# Side-chain substitutions in a nanobody designed against an Acidihalobacter FeoA-like protein

Target, a ferrous iron transporter FeoA-like domain-containing protein from Acidihalobacter: MSAGAARETRDSSGSSEGEFPLMLAVVGERVRVVACNGGEAMVKRLAAMGLGLGSELQLVQREGAAGAVVMQGASRMAIGLGLLHRIRVEKV

Starting binder, a 112-residue nanobody (VHH): EVQLVESGGGLVQAGGSLRLSCVASGITLEGLTLAWYRQPPGNERDWVATIGGDRTAYADSVKGRFTVSRDNAKNTLYLQMNSLEPEDTATYYCWDANNNIWGQGTLVTVSS

Folding the sequences together gives this model.
């Protein structure tokens, strides 16, 4: 992210943690999808699932080998481990 | 050619420790999302630990006993395994999630 972008004013959480995989979000943390590994095909698949670029998510629960549950607005969605590692996010 | 090569596996008694290494060639590990998985005999591959940026996460079964780390100067991912139990017996694999590349694995056997 941010290549060529002007400095952006961040919210009061202030820390420049940068981009990280959704897999490493903390339970309760609000994040925004900024990229995915797998190119345009994966971006399209994520959009079809409602997880397109710019989507804001909250990690609700880890489910071990089954992955994790995220919340988008009032909707919950289960995401498998493979996809959790491939979705890249930033803290909101 | 990108390769990940695990090493450090072996036979260890319960309560013992091992450190696994995953050396990368053809790719720089800094900045990548990297994970350890393990496959117990006759079972599916299970997630163990992930490191990316300044963050880490662990499976409940290994939390407090295993530590994932990365040495960027050596282009190497590590898994420090302490207080090993027979249930930790498995082939351990490193995984580069960004490029979807797996190593060939290193066998860890924990005897009672």
């Amino acid at each position: 992210m941010s290549a060529g972008a002007a400095r952006e004013t961040r919210d009061s959480s202030g820390s420049s943690e940068g981009e990280f995989p959704l897999m490493l979000a903390v339970v309760g943390e609000r994040v925004r999808v900024v990229a995915c590994n797998g190119g345009e095909a994966m971006v399209k698949r994520l959009a079809a699932m409602g997880l397109g670029l710019g989507s804001e998510l909250q990690l609700v629960q880890r489910e071990g080998a089954a992955g994790a549950v995220v919340m988008q607005g009032a909707s919950r969605m289960a995401i498998g481990l493979g996809l959790l590692h491939r979705i890249r996010v930033e803290k909101v | 050619e990108v390769q990940l090569v695990e090493s450090g596996g072996g036979l260890v008694q319960a309560g013992g420790s091992l450190r696994l290494s995953c050396v990368a060639s053809g790719i720089t590990l800094e900045g990548l999302t990297l994970a350890w998985y393990r496959q117990p005999p006759g079972n599916e591959r299970d997630w163990v630990a992930t490191i990316g940026g300044d963050r880490t996460a662990y499976a409940d079964s290994v939390k407090g006993r295993f530590t994932v780390s990365r040495d960027n100067a050596k282009n190497t991912l590590y898994l420090q395994m302490n207080s090993l139990e027979p249930e930790d017996t498995a082939t351990y694999y490193c995984w580069d999630a960004n490029n979807n590349i797996w190593g060939q694995g290193t066998l860890v056997t924990v005897s009672s």

All structures and binding effects described here were computed, not measured. Residues are numbered sequentially along each chain, not by an antibody scheme.

The site comprised a hydrophobic target loop (F20, P21, M23, L24), helical residues L81 and H85, and strand residues E29, N37 and R88. In the binder's CDR2, T50 lay against target M23, L24 and H85, hydrogen-bonding to the last, while R55 reached target F20, L24 and E29. Binder T33 (CDR1) contacted target P21 and R88, and framework W47 covered target M23 and L81. In CDR3, W95 and N98 met target H85 and N37, respectively.

Each mutant was made from, and compared with, the best design so far, called the template. All substitutions were in the binder.

## Mutant 1

By the model's reckoning, E30→D + T33→V + N98→D bound about as well as the template, which was retained. V33 still rested on target P21 but lost threonine's hydrogen bond to R88. D98 gained a salt bridge to that arginine and a hydrogen bond to target N37, so loss and gain may have cancelled. Position 30 made no lasting contact either way, and binder R55 came near the like-charged target K91.

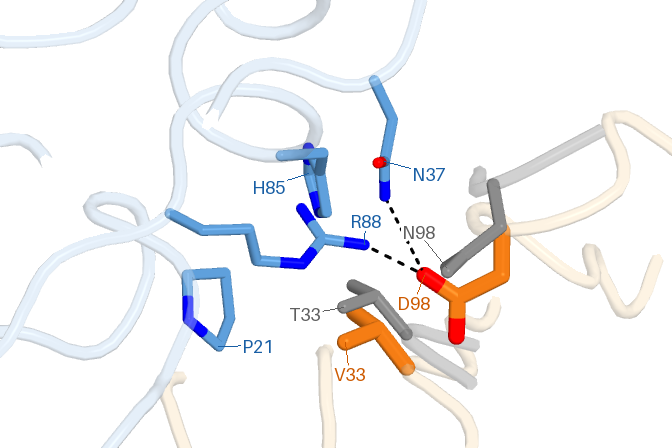
T33→V and N98→D near target P21, N37 and R88, with old side chains gray, new ones orange and target residues blue. The close-ups each come from a single predicted structure, whose polar contacts are dashed; a bond that most other predictions lack is treated as absent in the text.

## Mutant 2

The R55→M mutant showed reduced predicted binding. Methionine preserved the packing against target F20 and L24, but lost the salt bridge to E29 and the hydrogen bond to the L24 backbone. Arginine's charged tip therefore appeared to add something that its hydrocarbon stem alone could not.

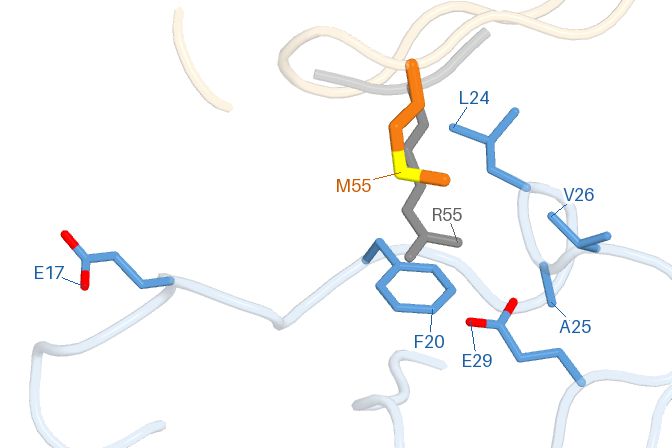
R55→M beside target F20, L24 and E29.

## Mutant 3

The binder with T50→Y + R55→V + A57→D was predicted to fall far short of the template. It adopted a different pose, with Y50 against target P21 and L24 and no longer bonded to H85. Neither V55 nor D57 held a steady contact. Two polar anchors in CDR2 vanished together, so their costs could not be separated.

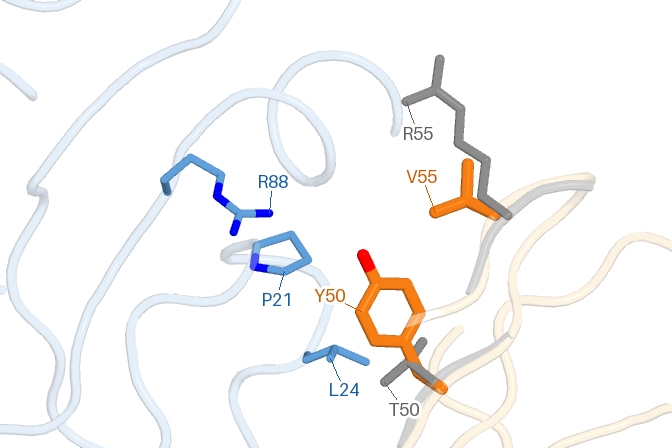
T50→Y and R55→V near target P21, L24 and R88, with the old binder laid onto the new pose.

## Mutant 4

With T33→V + N98→D + N100→D, the complex was predicted to form about as readily, and the template stood. V33 and D98 repeated the exchange seen in mutant 1. In CDR3, D100 turned a marginal contact with target R86 into a salt bridge without evident benefit, perhaps because exposed ion pairs compete with water.

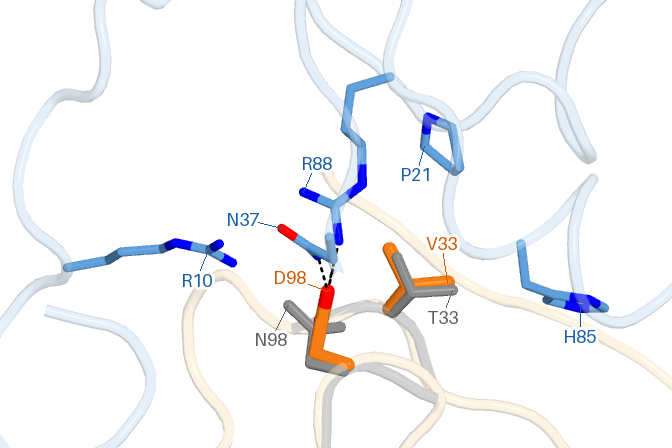
T33→V and N98→D near target P21, N37 and R88, with the old binder laid onto the new pose.

## Mutant 5

The affinity of A35→Y + T50→H + N100→W was estimated to be far below the template's. No reliable pose emerged. Binder A35 and T50 had both been close to target H85, and N100 to target R86, so three new rings may have crowded this surface.

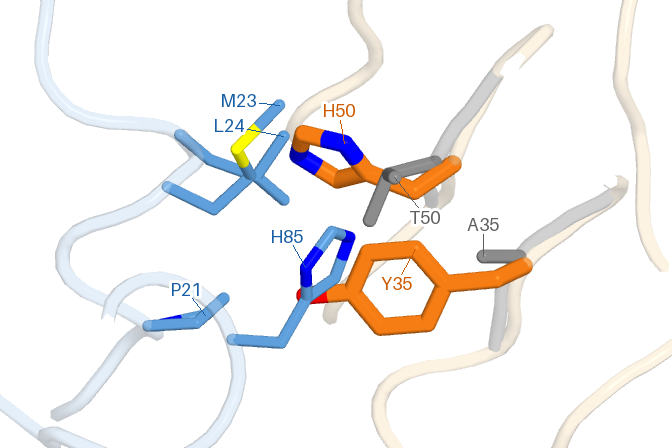
T50→H and A35→Y near target M23, L24 and H85, with the mutant laid onto the earlier pose.

## Mutant 6

The model rated G31→Y + T50→L + A97→N a much weaker binder. L50 kept target M23 and L24 but lost H85, and the pose shifted, leaving Y31 only grazing target S15. N97 hydrogen-bonded to target N37, R88 and the H85 backbone, and binder Y37 and W47 also reached H85. These additions evidently did not compensate.

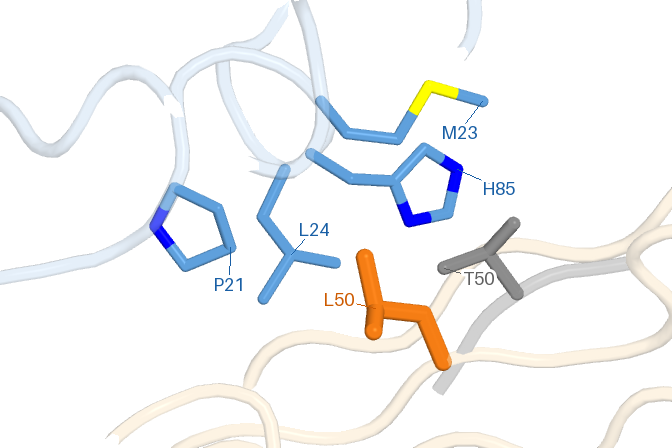
T50→L among target P21, M23, L24 and H85.

## Mutant 7

The G31→R + G52→L + N98→D mutant showed improved predicted binding and became the template. Where G52 had only brushed target L24, leucine settled against the ring of F20. D98 exchanged packing on target N37 for a salt bridge with R88, while R31 had no steady partner. Binder T33 and T50 lost their packing on target P21 and M23, respectively. The new hydrophobic contact plausibly helped, although no substitution was isolated.

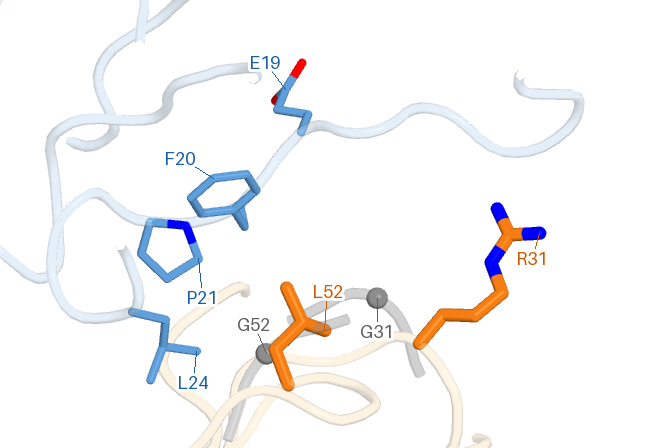
G52→L and G31→R with target E19, F20, P21 and L24.

## Mutant 8

The binder with R55→P + W95→F + D98→G was predicted to underperform the template severely. It could not be placed with confidence. The substitutions removed the charged partners of target E29 and R88 and shrank the ring facing H85, and any of these could have contributed.

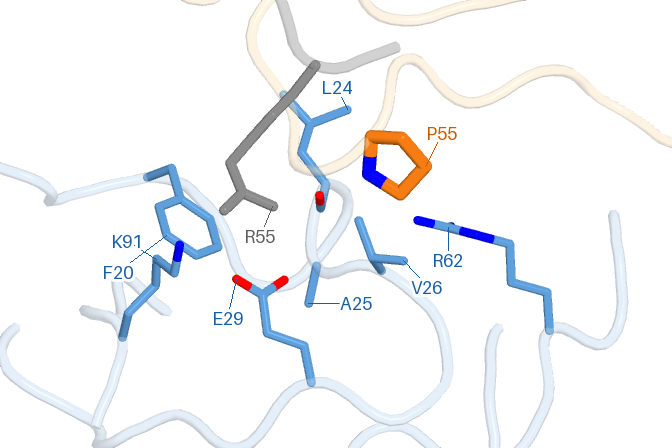
R55→P near target F20, L24 and E29, with the mutant laid onto the earlier pose.

## Mutant 9

Upon T56→L, the modelled complex formed about as readily, so threonine was kept. Both side chains merely skimmed target L24, suggesting that this CDR2 position was peripheral. Binder T33 regained its packing on target P21 without a detectable advantage.

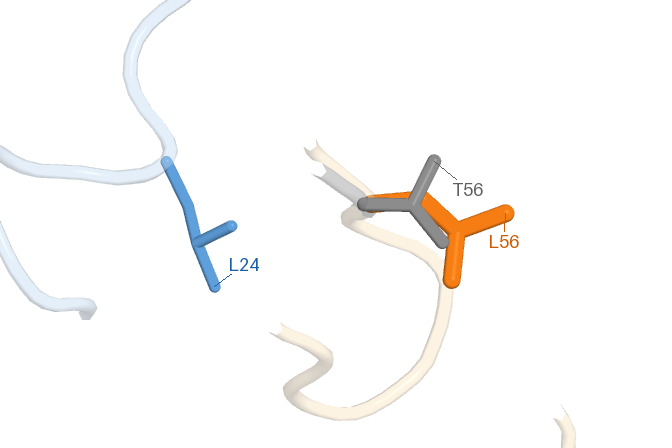
T56→L beside target L24.

## Mutant 10

For L52→R + T56→V + D98→K, estimated affinity was far lower than the template's. In a different pose, R52 formed salt bridges with target E17 and E29, lay on F20 and L24, and bonded to the L24 backbone. V56 stayed peripheral. K98 contacted target S16 and E17 instead of R88, so the charge reversal may have helped displace the binder.

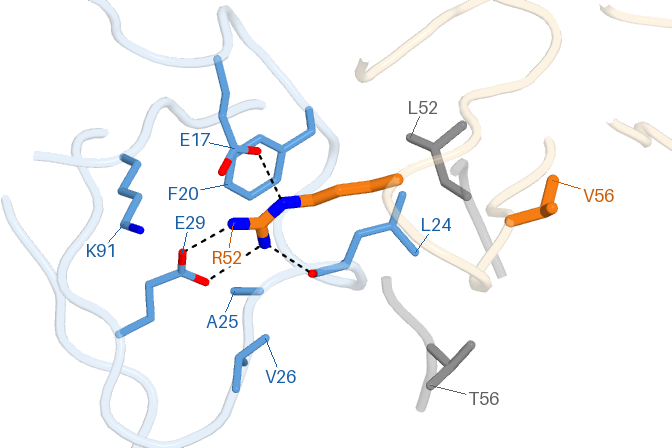
L52→R and T56→V near target E17, F20, L24 and E29.

## Mutant 11

By the model's reckoning, A57→P made a far weaker binder. No dependable pose was found. Alanine had only light contact with target M23, L24 and R62, too little to explain the loss. Proline restricts the backbone and lacks an amide hydrogen, so it may have distorted CDR2.

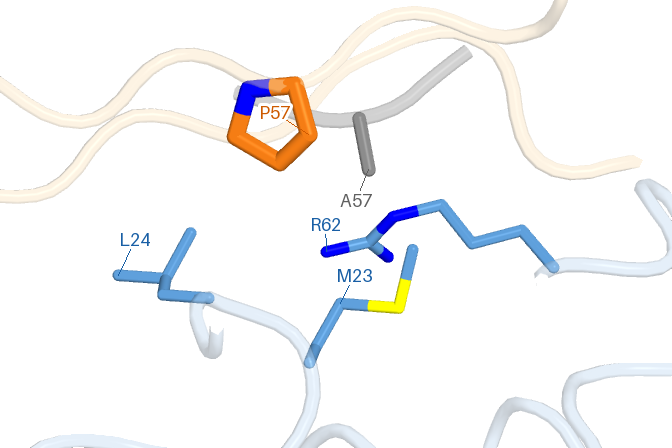
A57→P near target M23, L24 and R62.

## Mutant 12

The T50→S + I51→L + A57→S mutant showed sharply reduced predicted binding. Although conservative, the substitutions left no credible pose. Serine retained a hydroxyl at position 50 but lacked threonine's methyl group, which may have aided the fit between target L24 and H85. Effects of the other two substitutions on CDR2 shape were also possible.

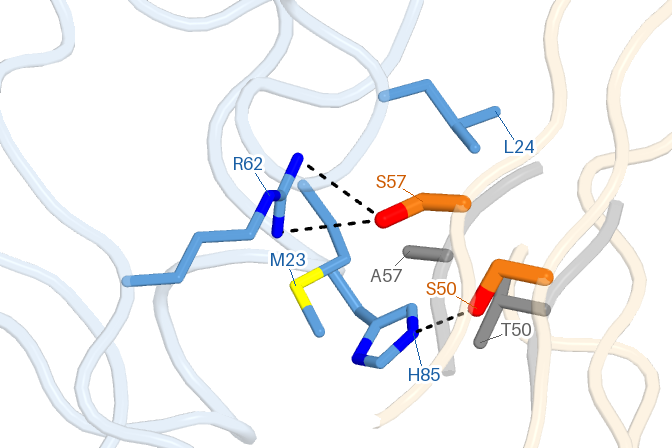
T50→S and A57→S near target M23, L24, R62 and H85.

## Mutant 13

The binder with T50→Q was predicted to trail the template by a wide margin. Yet glutamine kept the packing on target L24 and a hydrogen bond to H85, and added M23. Binder Y37 also bonded to target H85, and L52 reached target L24. The contacts did not explain the loss, though a longer, more flexible side chain may have fitted only with strain.

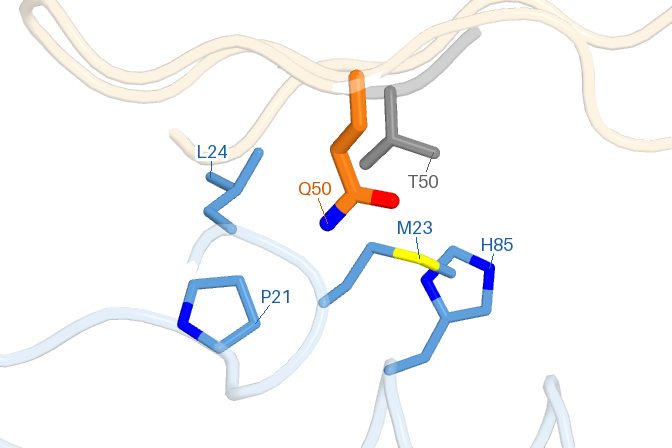
T50→Q among target P21, M23, L24 and H85.

## Mutant 14

Upon T33→V, the complex was predicted to form more readily, and this mutant became the template. T33 had retained only slight contact with target P21 and R88, whereas the similarly shaped but nonpolar valine packed against the P21 ring. In mutants 1 and 4, the same substitution had cost a hydrogen bond to target R88. Here that bond was already absent, which may explain the different outcome.

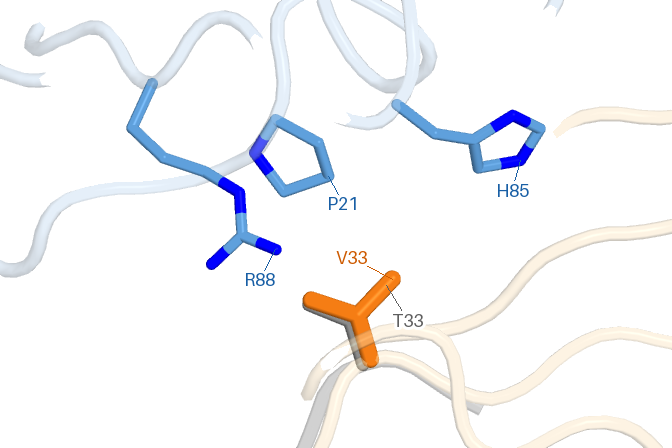
T33→V near target P21, H85 and R88.

## Mutant 15

The affinity of T50→H + R55→W + A97→Y was estimated to be much lower than the template's. The model found no convincing pose. Rings replaced both polar anchors of CDR2 and a small CDR3 residue near target N37, probably combining lost bonds with crowding.

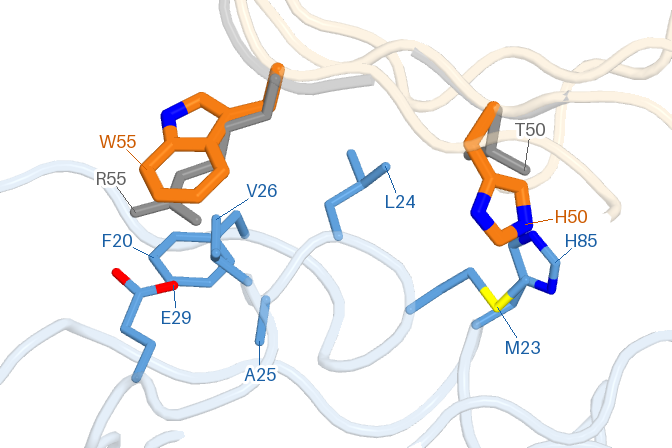
R55→W and T50→H near target F20, L24, E29 and H85, with the mutant laid onto the earlier pose.

## Mutant 16

The model judged L52→I + T56→S + A97→D a far weaker binder. I52 lay on target L24 rather than F20, and S56 remained marginal. D97 gained a salt bridge to target R88, but binder T50 lost its hydrogen bond to target H85. The new ion pair apparently could not offset the contacts surrendered.

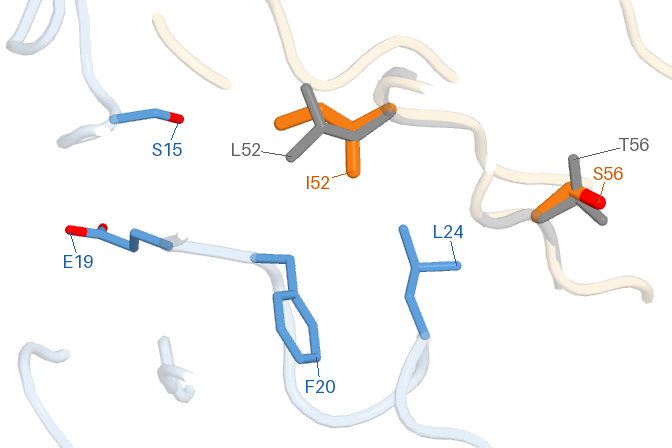
L52→I and T56→S near target F20 and L24, with the old binder laid onto the new pose.

## Mutant 17

The V33→W + L52→F + D98→P mutant showed greatly reduced predicted binding. W33 spread from target P21 across N37 and H85 through R88, and F52 covered target P21 as well as F20. P98 rested on target N37, without the R88 salt bridge. Broader packing was thus insufficient, possibly because of excess bulk, the lost charge or a stiffened CDR3.

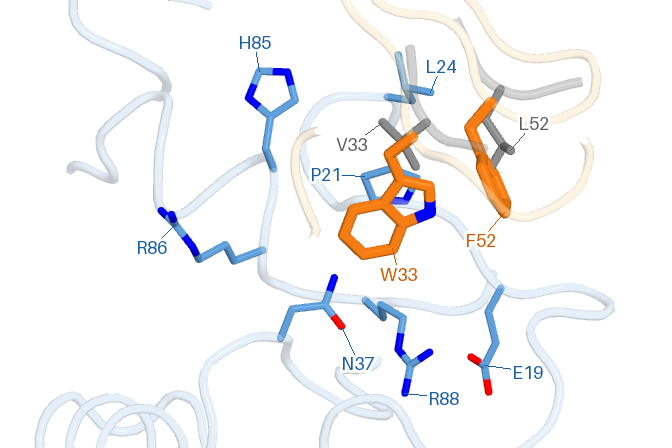
V33→W and L52→F near target P21, N37, H85 and R88.

## Mutant 18

The binder with T56→I roughly matched the template in predicted binding and was not adopted. Like threonine and leucine, isoleucine scarcely reached target L24, so its extra hydrophobic surface probably went unused.

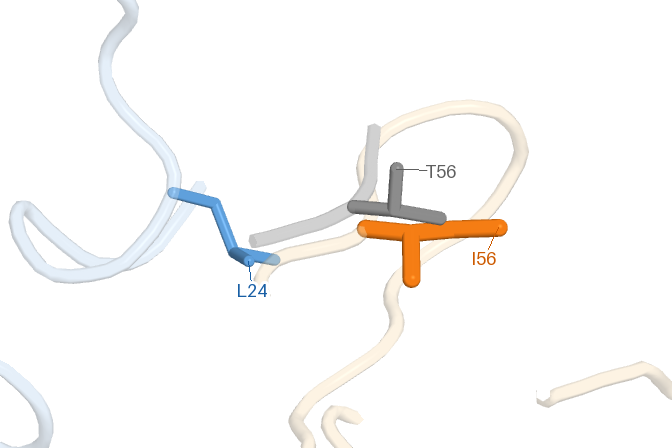
T56→I beside target L24.

## Mutant 19

With L52→Y + G53→K + R55→H, the modelled complex formed less readily. The pose shifted, and H55 met target R10 instead of F20, L24 and E29, while binder T50 also lost target L24. Y52 engaged target F20, P21, R88 and the E19 backbone, and K53 found no stable partner. Binder V33, A97 and D98 gained contacts with target H85, R86 and N37, respectively, but these seemingly did not replace the hold on L24 and E29.

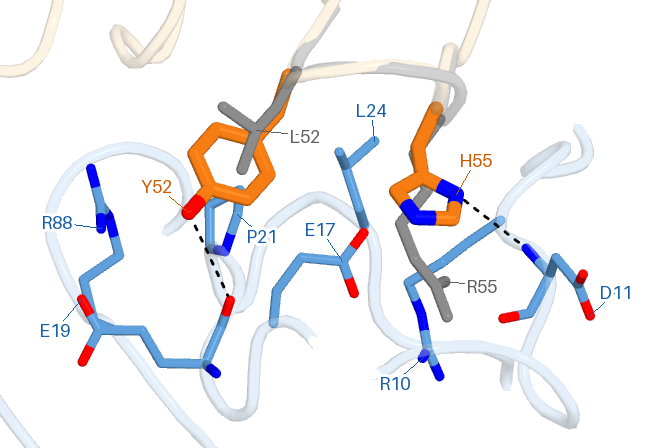
R55→H and L52→Y near target R10, E19, P21 and R88, with the old binder laid onto the new pose.

## Final design and target preferences

The best design overall was mutant 14: EVQLVESGGGLVQAGGSLRLSCVASGITLERLVLAWYRQPPGNERDWVATILGDRTAYADSVKGRFTVSRDNAKNTLYLQMNSLEPEDTATYYCWDADNNIWGQGTLVTVSS

It carried G31→R + T33→V + G52→L + N98→D and was predicted to bind better than the starting nanobody, with moderate confidence in the modelled interface.

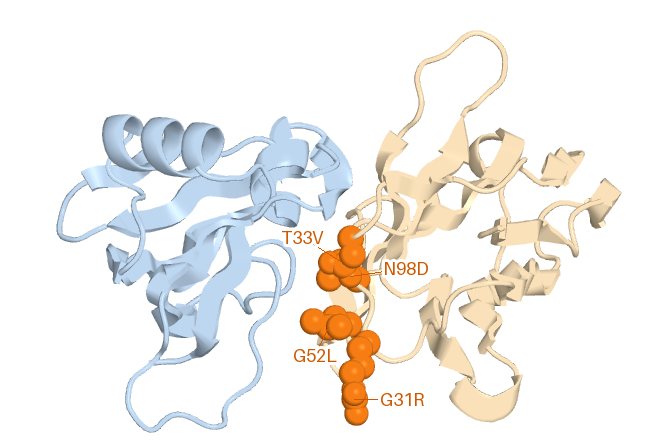
The final complex, with the target pale blue, the binder pale orange and side chains that differ from the start as orange spheres.

The predictions favored moderately sized hydrophobic side chains against the target loop, with binder V33 on target P21 and L52 on target F20. They also favored complementary charges at the strands, namely R55 for target E29 and, less conclusively, D98 for target R88. Between target L24 and H85, they preferred the compact, hydrogen-bonding T50. Every mutant replacing it fared far worse, although only glutamine was tested alone. Binder W47, on target M23 and L81, and W95, on target H85, completed the interface, but neither was varied individually.

The predictions disfavored proline at binder position 57, loss of arginine at 55, and combinations that introduced large rings or removed the negative charge at 98. Position 56 tolerated larger aliphatic residues without benefit. Added contacts did not improve predicted binding when they came at the expense of the T50 and R55 anchors.